Student: An aromatic tryptophan sits on a helix at this site of the target, a STAS/SEC14 domain-containing protein from Pontibacter. The target sequence is: MTISSTPAADLVYLPDTEVLMLRWKEKPDTTSFKKEYMMAFQFVAKYPHIRYYCTDLTKSGAFERDQELWLTTYFYDTVNKLLHADVFAAVVFSEKHFNAIVHNYMLQAANAKHNFIHFNYFTLLPEALHWLRSIKKDQDMIIS

The starting 64-residue minibinder is: MPKPFRPKLTPEDVKLLRKAMRLIQRKFRNGDISPRTSPRLTQRLFRGVFNSEELKAILEFLEQ

The two are predicted to dock like this:
Amino acid sequence: MTISSTPAADLVYLPDTEVLMLRWKEKPDTTSFKKEYMMAFQFVAKYPHIRYYCTDLTKSGAFERDQELWLTTYFYDTVNKLLHADVFAAVVFSEKHFNAIVHNYMLQAANAKHNFIHFNYFTLLPEALHWLRSIKKDQDMIIS
Amino acid sequence: MPKPFRPKLTPEDVKLLRKAMRLIQRKFRNGDISPRTSPRLTQRLFRGVFNSEELKAILEFLEQ
């Protein structure tokens, strides 16, 4: 199910695995960045059971500092207030962007402010989706 | 909470981080760690840049 498709990104819901996927097609400007994340938030507000998320950065590379700051100081707190539950987020990135991606996430991990989001990192989309399926299987066993 | 700082990653640091991330994924694929443990180790790996003893401990575990 395609929720949004622009030159900058695709926002897609995968109902079989209950994964909300944001795939960047290019390095985003800040207006496009905020728009896609707020559209994802609006979708989750309608379907607040969604716990599994995937962001594909293979074509964008690492986000800019102001974009990361907006996520950590505004967006994640806004999501936390909505959901009141743990979520699982796979980040997929190209090996060629490794240094910049790791540097951004090292700084994020050092701050450790958003413990409800369990981030994991992959260089292959199938591996990210396999991990999310495995988490979902564990969650279904625990809850049921 | 300590103030965040941005250490410079040496080429050797980058090699170790790449190796560690591959080992975490391999342990997950092999069923040696649970799907919940995988992101915890990855987060500890990223934090380990700030603490070389923690990084060594993570690598030692991953190489078992």

Tutor: That is Trp131. Here, residues numbered up to 64 are the binder's, and higher ones the target's. All structures and binding outcomes we discuss are computed, not measured.

Student: The first step is Thr42 to Ile, on the binder's second helix. Threonine hydrogen-bonds to Asn120 and touches Tyr121. Does affinity rise or fall against the starting baseline?

Tutor: Neither; predicted affinity is conserved, so the baseline stays. Isoleucine keeps Tyr121 but cannot hydrogen-bond. Gln25 bonds to Asn120 instead, perhaps compensating.

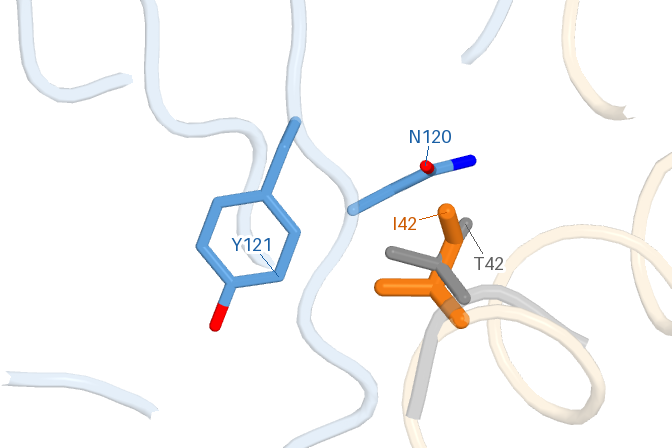
Thr42 to Ile beside Asn120 and Tyr121, with the old side chain gray, the new orange and target residues blue. Each close-up shows one of several predicted models, with close polar atoms joined by dashes; the text goes by what most predictions agree on, which may be fewer bonds.

Student: Phe28, on the first helix, lies against His130, Trp131 and Ser134. What's the likely effect of Phe28 to Trp?

Tutor: No real change is predicted. Tryptophan keeps His130 and Trp131 but loses Ser134; either aromatic ring seems to serve.

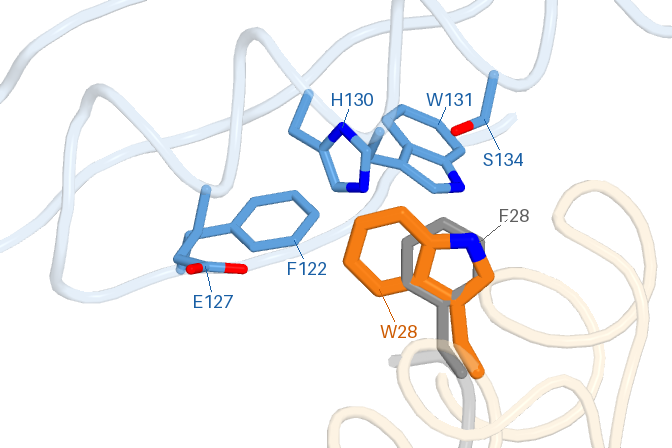
Phe28 to Trp near His130, Trp131 and Ser134.

Student: Arg18 forms a salt bridge with Glu95 and touches Phe98; Ser38 hydrogen-bonds to Asn120. Does Arg18 to Glu with Ser38 to Asn enhance binding?

Tutor: No, predicted binding drops sharply, with no reliable placement of the binder. Glutamate facing Glu95 could be repelled, though the swaps aren't separated.

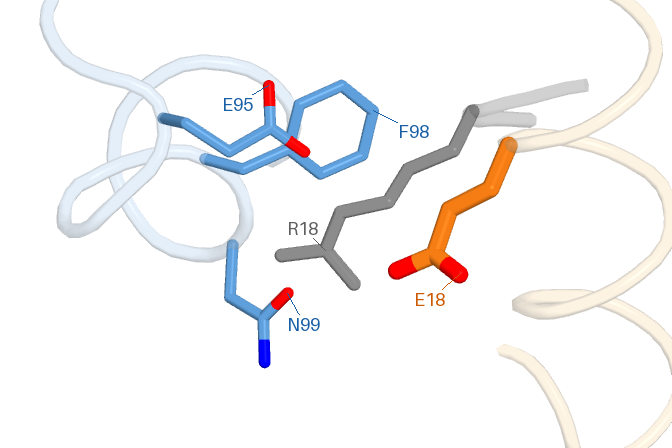
Arg18 to Glu, overlaid on the earlier pose near Glu95 and Phe98.

Student: Val14 touches Phe98 and Asn99; Phe50 touches Met106 and Ala110. Is Val14 to Ala with Phe50 to Leu stronger, weaker or unchanged?

Tutor: Unchanged, as modelled. Both smaller side chains only graze the target, so the original contacts probably contribute little.

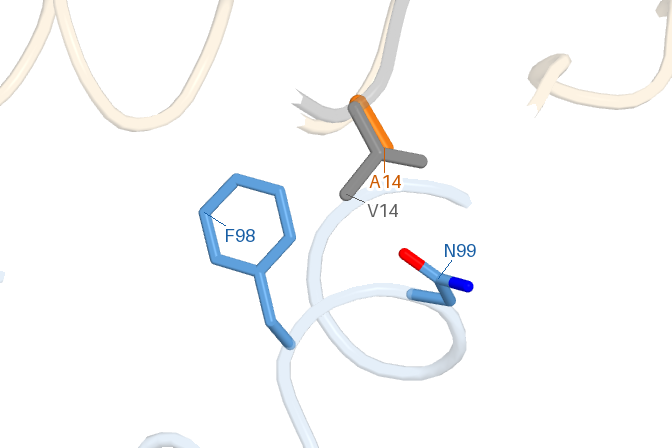
Val14 to Ala beside Phe98 and Asn99.

Student: Met21 nestles against Phe93, Phe98 and Tyr121. Should I expect Met21 to Phe to leave binding intact?

Tutor: Yes, expect it intact. The ring meets the same aromatic cluster, apparently exchanging one suitable hydrophobic group for another.

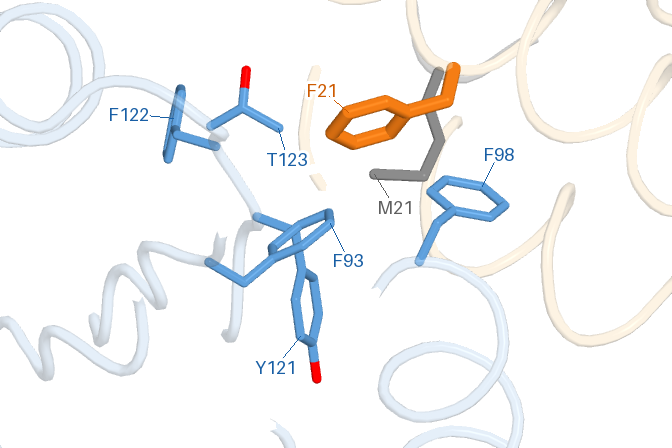
Met21 to Phe among Phe93, Phe98 and Tyr121.

Student: Leu9, in a loop, touches His103 and Met106; Leu17 touches Phe98. How would you characterise Leu9 to Lys with Leu17 to Phe?

Tutor: Predicted binding is impaired. Lysine loses His103, while phenylalanine adds Val102. Charge beside a greasy patch or crowding at 17 could be responsible.

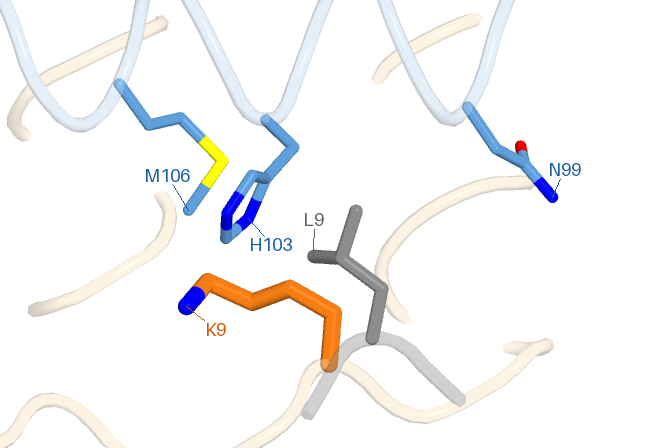
Leu9 to Lys near His103 and Met106.

Student: Does Met21 to Ile with Phe50 to Tyr gain or lose affinity? The originals meet the aromatic cluster and the Met106 patch, respectively.

Tutor: It loses predicted affinity. Isoleucine retains only Phe98, and tyrosine scarcely reaches Met106. Since leucine at 50 was tolerated, I suspect the shorter reach at 21.

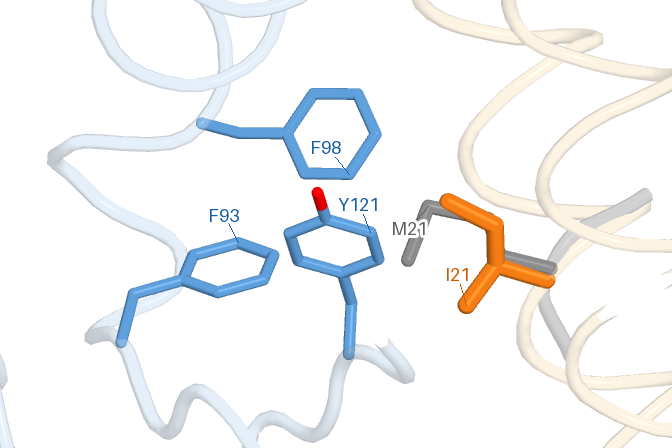
Met21 to Ile with Phe93, Phe98 and Tyr121.

Student: What's the likely effect of Val14 to Trp with Gln25 to Lys? Valine touches Phe98 and Asn99, glutamine Phe122 and Glu127.

Tutor: A predicted gain, making this the baseline. Tryptophan extends across Val102, His103 and Met106 too, plausibly burying more surface. Lysine keeps Phe122 and hydrogen-bonds to Asn120 and the Tyr121 backbone. Either swap could be helping.

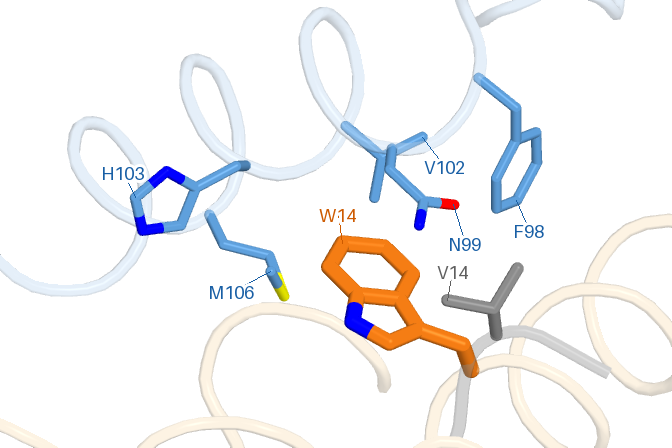
Val14 to Trp against Phe98, Asn99, Val102, His103 and Met106.

Student: Arg36 now has a salt bridge with Asp138 and a hydrogen bond to Gln139. Does Arg36 to Asn enhance binding?

Tutor: No, it greatly reduces predicted binding, leaving no dependable pose. Short, neutral asparagine probably cannot replace arginine's reach and charge.

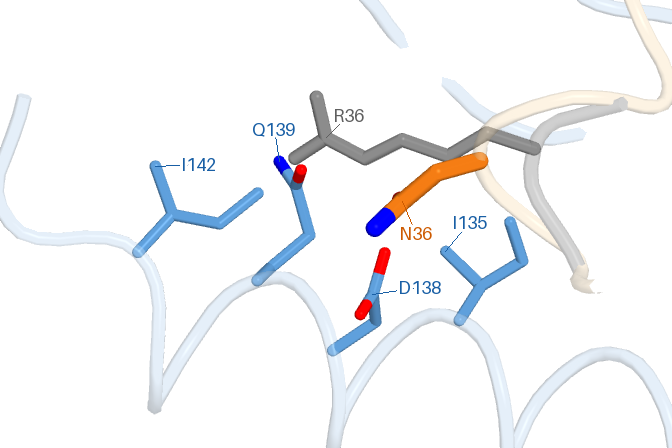
Arg36 to Asn, overlaid on the earlier pose near Asp138 and Gln139.

Student: Phe46 sits against Val102, Tyr105, Met106 and Tyr121; Arg47 touches Ala109. Which bin takes Phe46 to Tyr with Arg47 to Gln: stronger, weaker or no change?

Tutor: Much weaker in the prediction, with the binder's position unresolved. Burying a hydroxyl in that hydrophobic pocket may be costly, though glutamine could contribute.

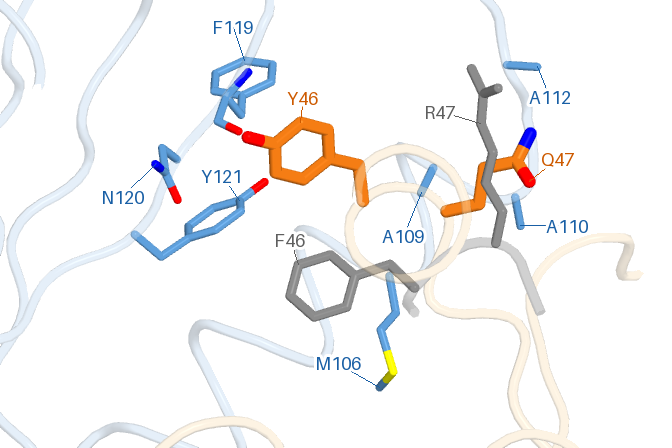
Phe46 to Tyr and Arg47 to Gln, overlaid on the earlier pose near Met106, Ala109 and Tyr121.

Student: In this baseline Thr42 touches only Tyr121. Should I expect Thr42 to Met to change binding?

Tutor: Expect a change, much for the worse; no trustworthy pose emerges. Isoleucine was tolerated in the starting design, so this spot may suit compact, branched side chains over long ones.

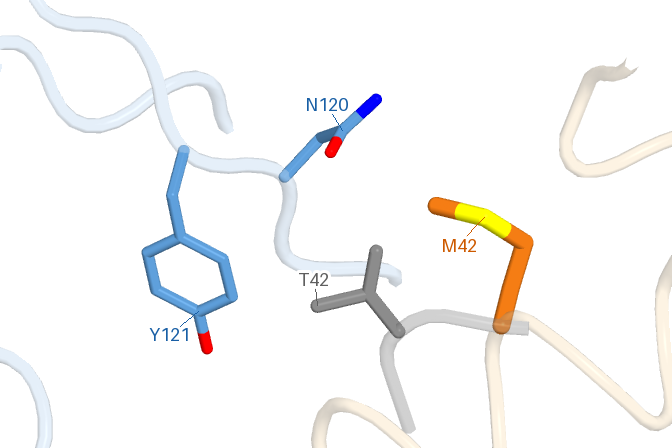
Thr42 to Met, overlaid on the earlier pose beside Asn120 and Tyr121.

Student: Ser34, in a loop, has no lasting contact, while Pro39 touches Asn120 and Trp131. Characterise Ser34 to Gly with Pro39 to Met.

Tutor: Improved predicted binding, and both swaps join the baseline. Methionine adds Phe88 and His118 on the target's strands, although Arg36 loses its salt bridge. The added packing may explain it, but glycine, still making no steady contact, could ease the turn.

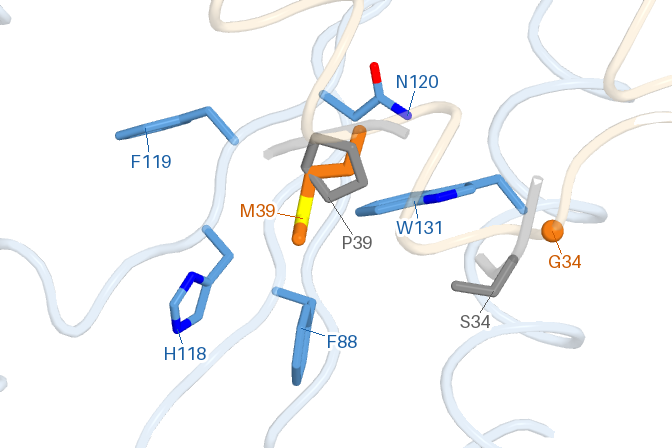
Pro39 to Met and Ser34 to Gly, with Phe88, His118, Asn120 and Trp131.

Student: Leu17 rests on Phe98. Does Leu17 to Ala gain or lose affinity?

Tutor: It gains predicted affinity and becomes the baseline. Alanine still touches Phe98, while Phe46 reaches Ile101 and Arg47 hydrogen-bonds to Tyr105, though Met39 leaves Phe88. Less bulk may let the helices settle closer.

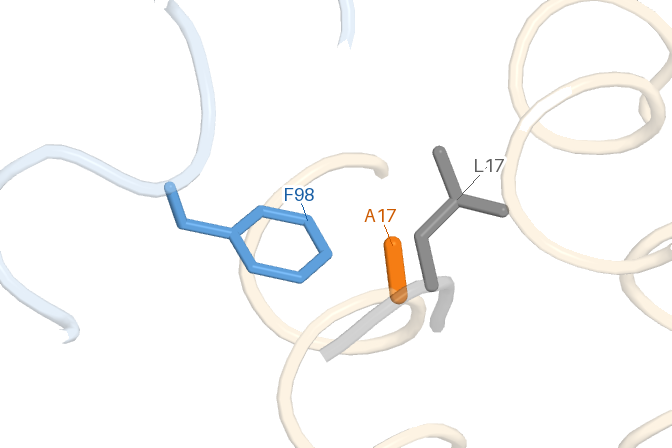
Leu17 to Ala beside Phe98.

Student: Ser38 bonds to Asn120; Arg47 bonds to Tyr105 and touches Met106. What's the likely effect of Ser38 to Asn with Arg47 to Ala?

Tutor: Likely no real predicted change, so neither is kept. Asparagine preserves its bond and adds Trp131; alanine only brushes Tyr105. This tolerance points toward Arg18 to Glu and Phe46 to Tyr as the earlier liabilities, although the baseline differs.

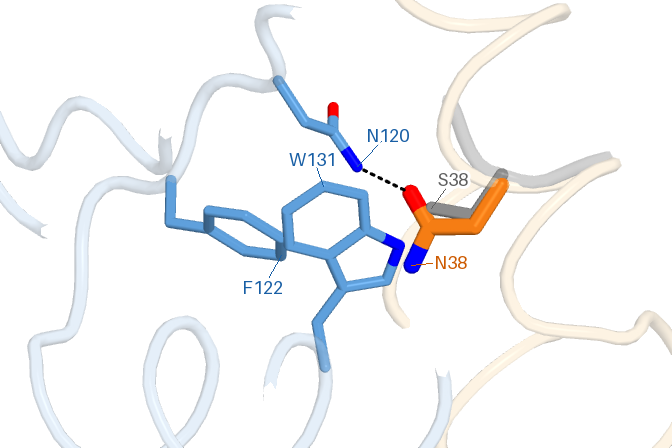
Ser38 to Asn near Asn120, Phe122 and Trp131.

Student: Phe28 still meets His130, Trp131 and Ser134, and Phe50 now covers Val102, His103 and Met106. Does Phe28 to Ile with Phe50 to Ile enhance binding?

Tutor: No, modelled binding falls steeply and the binder docks differently. Ile28 moves to Met106 and Leu107, and Ile50 has no stable partner. Losing rings at both ends of the interface may unseat it.

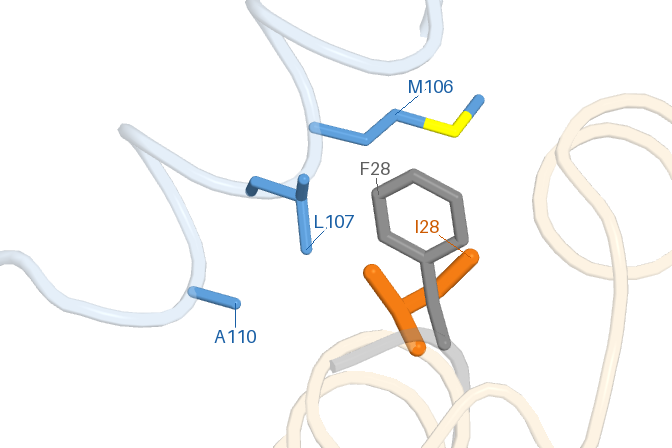
Phe28 to Ile near Met106, Leu107 and Ala110, with the old binder overlaid on the new pose.

Student: Now Met21 to Phe with Phe28 to Trp. Methionine touches its cluster plus Phe122, and phenylalanine the Trp131 patch. Stronger, weaker or no change?

Tutor: No predicted change. Both retain their partners, with Phe21 adding Thr123 and Trp28 adding Glu127. Extra contacts evidently need not help.

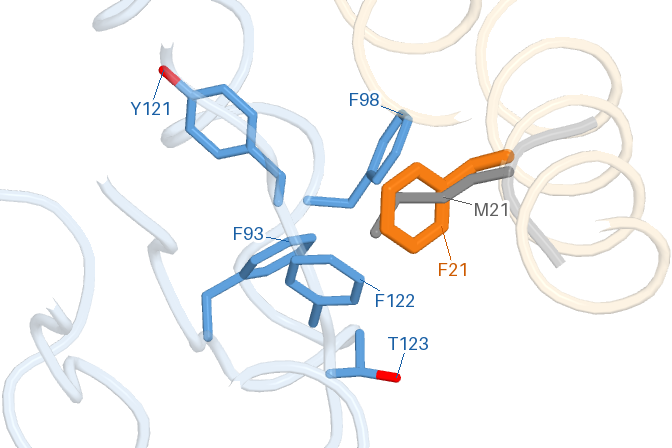
Met21 to Phe among Phe93, Phe98, Tyr121, Phe122 and Thr123.

Student: Ala17 touches Phe98; Phe46 contacts Phe98, Ile101, Val102, Tyr105 and Tyr121. Should I expect Ala17 to Glu with Phe46 to Ile to leave binding intact?

Tutor: Expect it to worsen greatly, with no convincing pose. Charge against Phe98 and an underfilled pocket at 46 are both plausible causes.

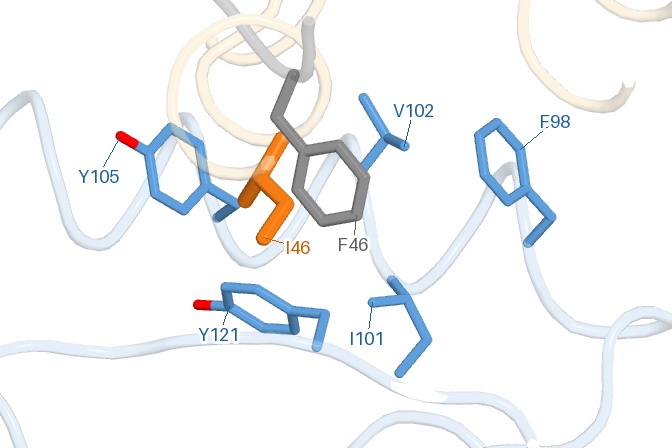
Phe46 to Ile, overlaid on the earlier pose among Phe98, Ile101, Val102, Tyr105 and Tyr121.

Student: Characterise Ala17 to Arg with Arg29 to Lys. Alanine faces Phe98, and Arg29 forms a salt bridge with Glu127.

Tutor: Predicted binding is severely impaired. The pose shifts, and neither new residue holds a contact. Lysine preserves the charge at 29, so bulk and charge at 17 seem the likelier problem.

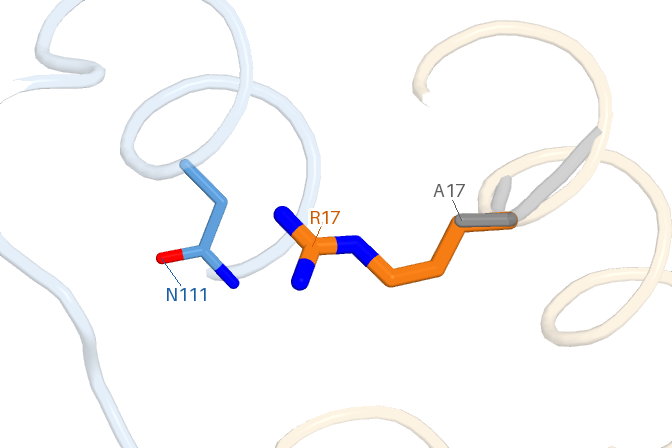
Ala17 to Arg near Asn111, with the old binder overlaid on the new pose.

Student: Phe46 fills its pocket, and Phe50 covers Val102, His103 and Met106. Does Phe46 to Val with Phe50 to Trp gain or lose affinity?

Tutor: It loses predicted affinity. Valine keeps only Tyr105 and Tyr121, tryptophan finds no steady partner, and Met21 sheds most of its contacts. The hydrophobic centre appears to loosen, through either swap or both.

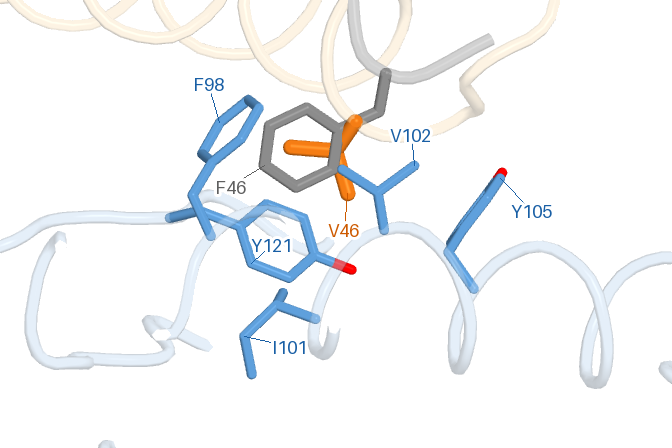
Phe46 to Val with Phe98, Ile101, Val102, Tyr105 and Tyr121.

Student: Which design comes out best?

Tutor: The one carrying Val14 to Trp, Gln25 to Lys, Ser34 to Gly, Pro39 to Met and Leu17 to Ala. It is predicted to bind far better than the start, with a confidently modelled interface. Its sequence is: MPKPFRPKLTPEDWKLARKAMRLIKRKFRNGDIGPRTSMRLTQRLFRGVFNSEELKAILEFLEQ

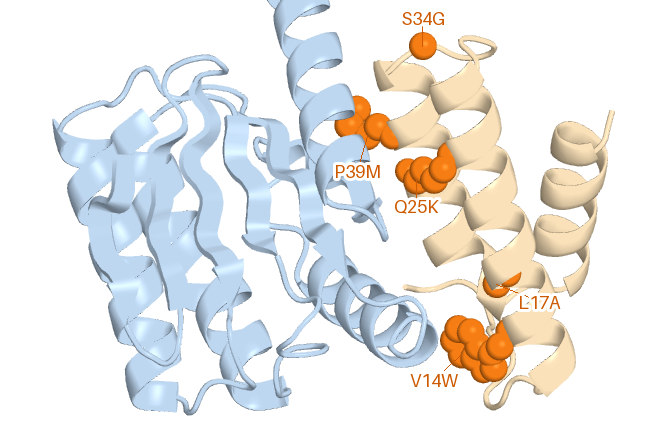
The final complex, with the target pale blue, the binder pale orange and changed side chains as orange spheres.

Student: So what does this target want?

Tutor: The predictions favor a broad hydrophobic face: phenylalanine at 46 between Val102 and Tyr121, methionine or phenylalanine at 21 in the aromatic cluster, and an aromatic ring at 28 beside Trp131. Tryptophan at 14 and methionine at 39 extend that face, though each arrived with a second swap. Position 17 does best small, and 42 compact.

Around that face, they favor arginines at 18, 29 and 36, near Glu95, Glu127 and Gln139, and hydrogen bonds to Asn120 from Lys25 and position 38. Asparagine at 36 and methionine at 42 each fare badly alone. On the evidence of paired swaps, also avoid bulk or charge at 17, glutamate at 18, isoleucine at 21, replacing Phe46, and removing both rings at 28 and 50.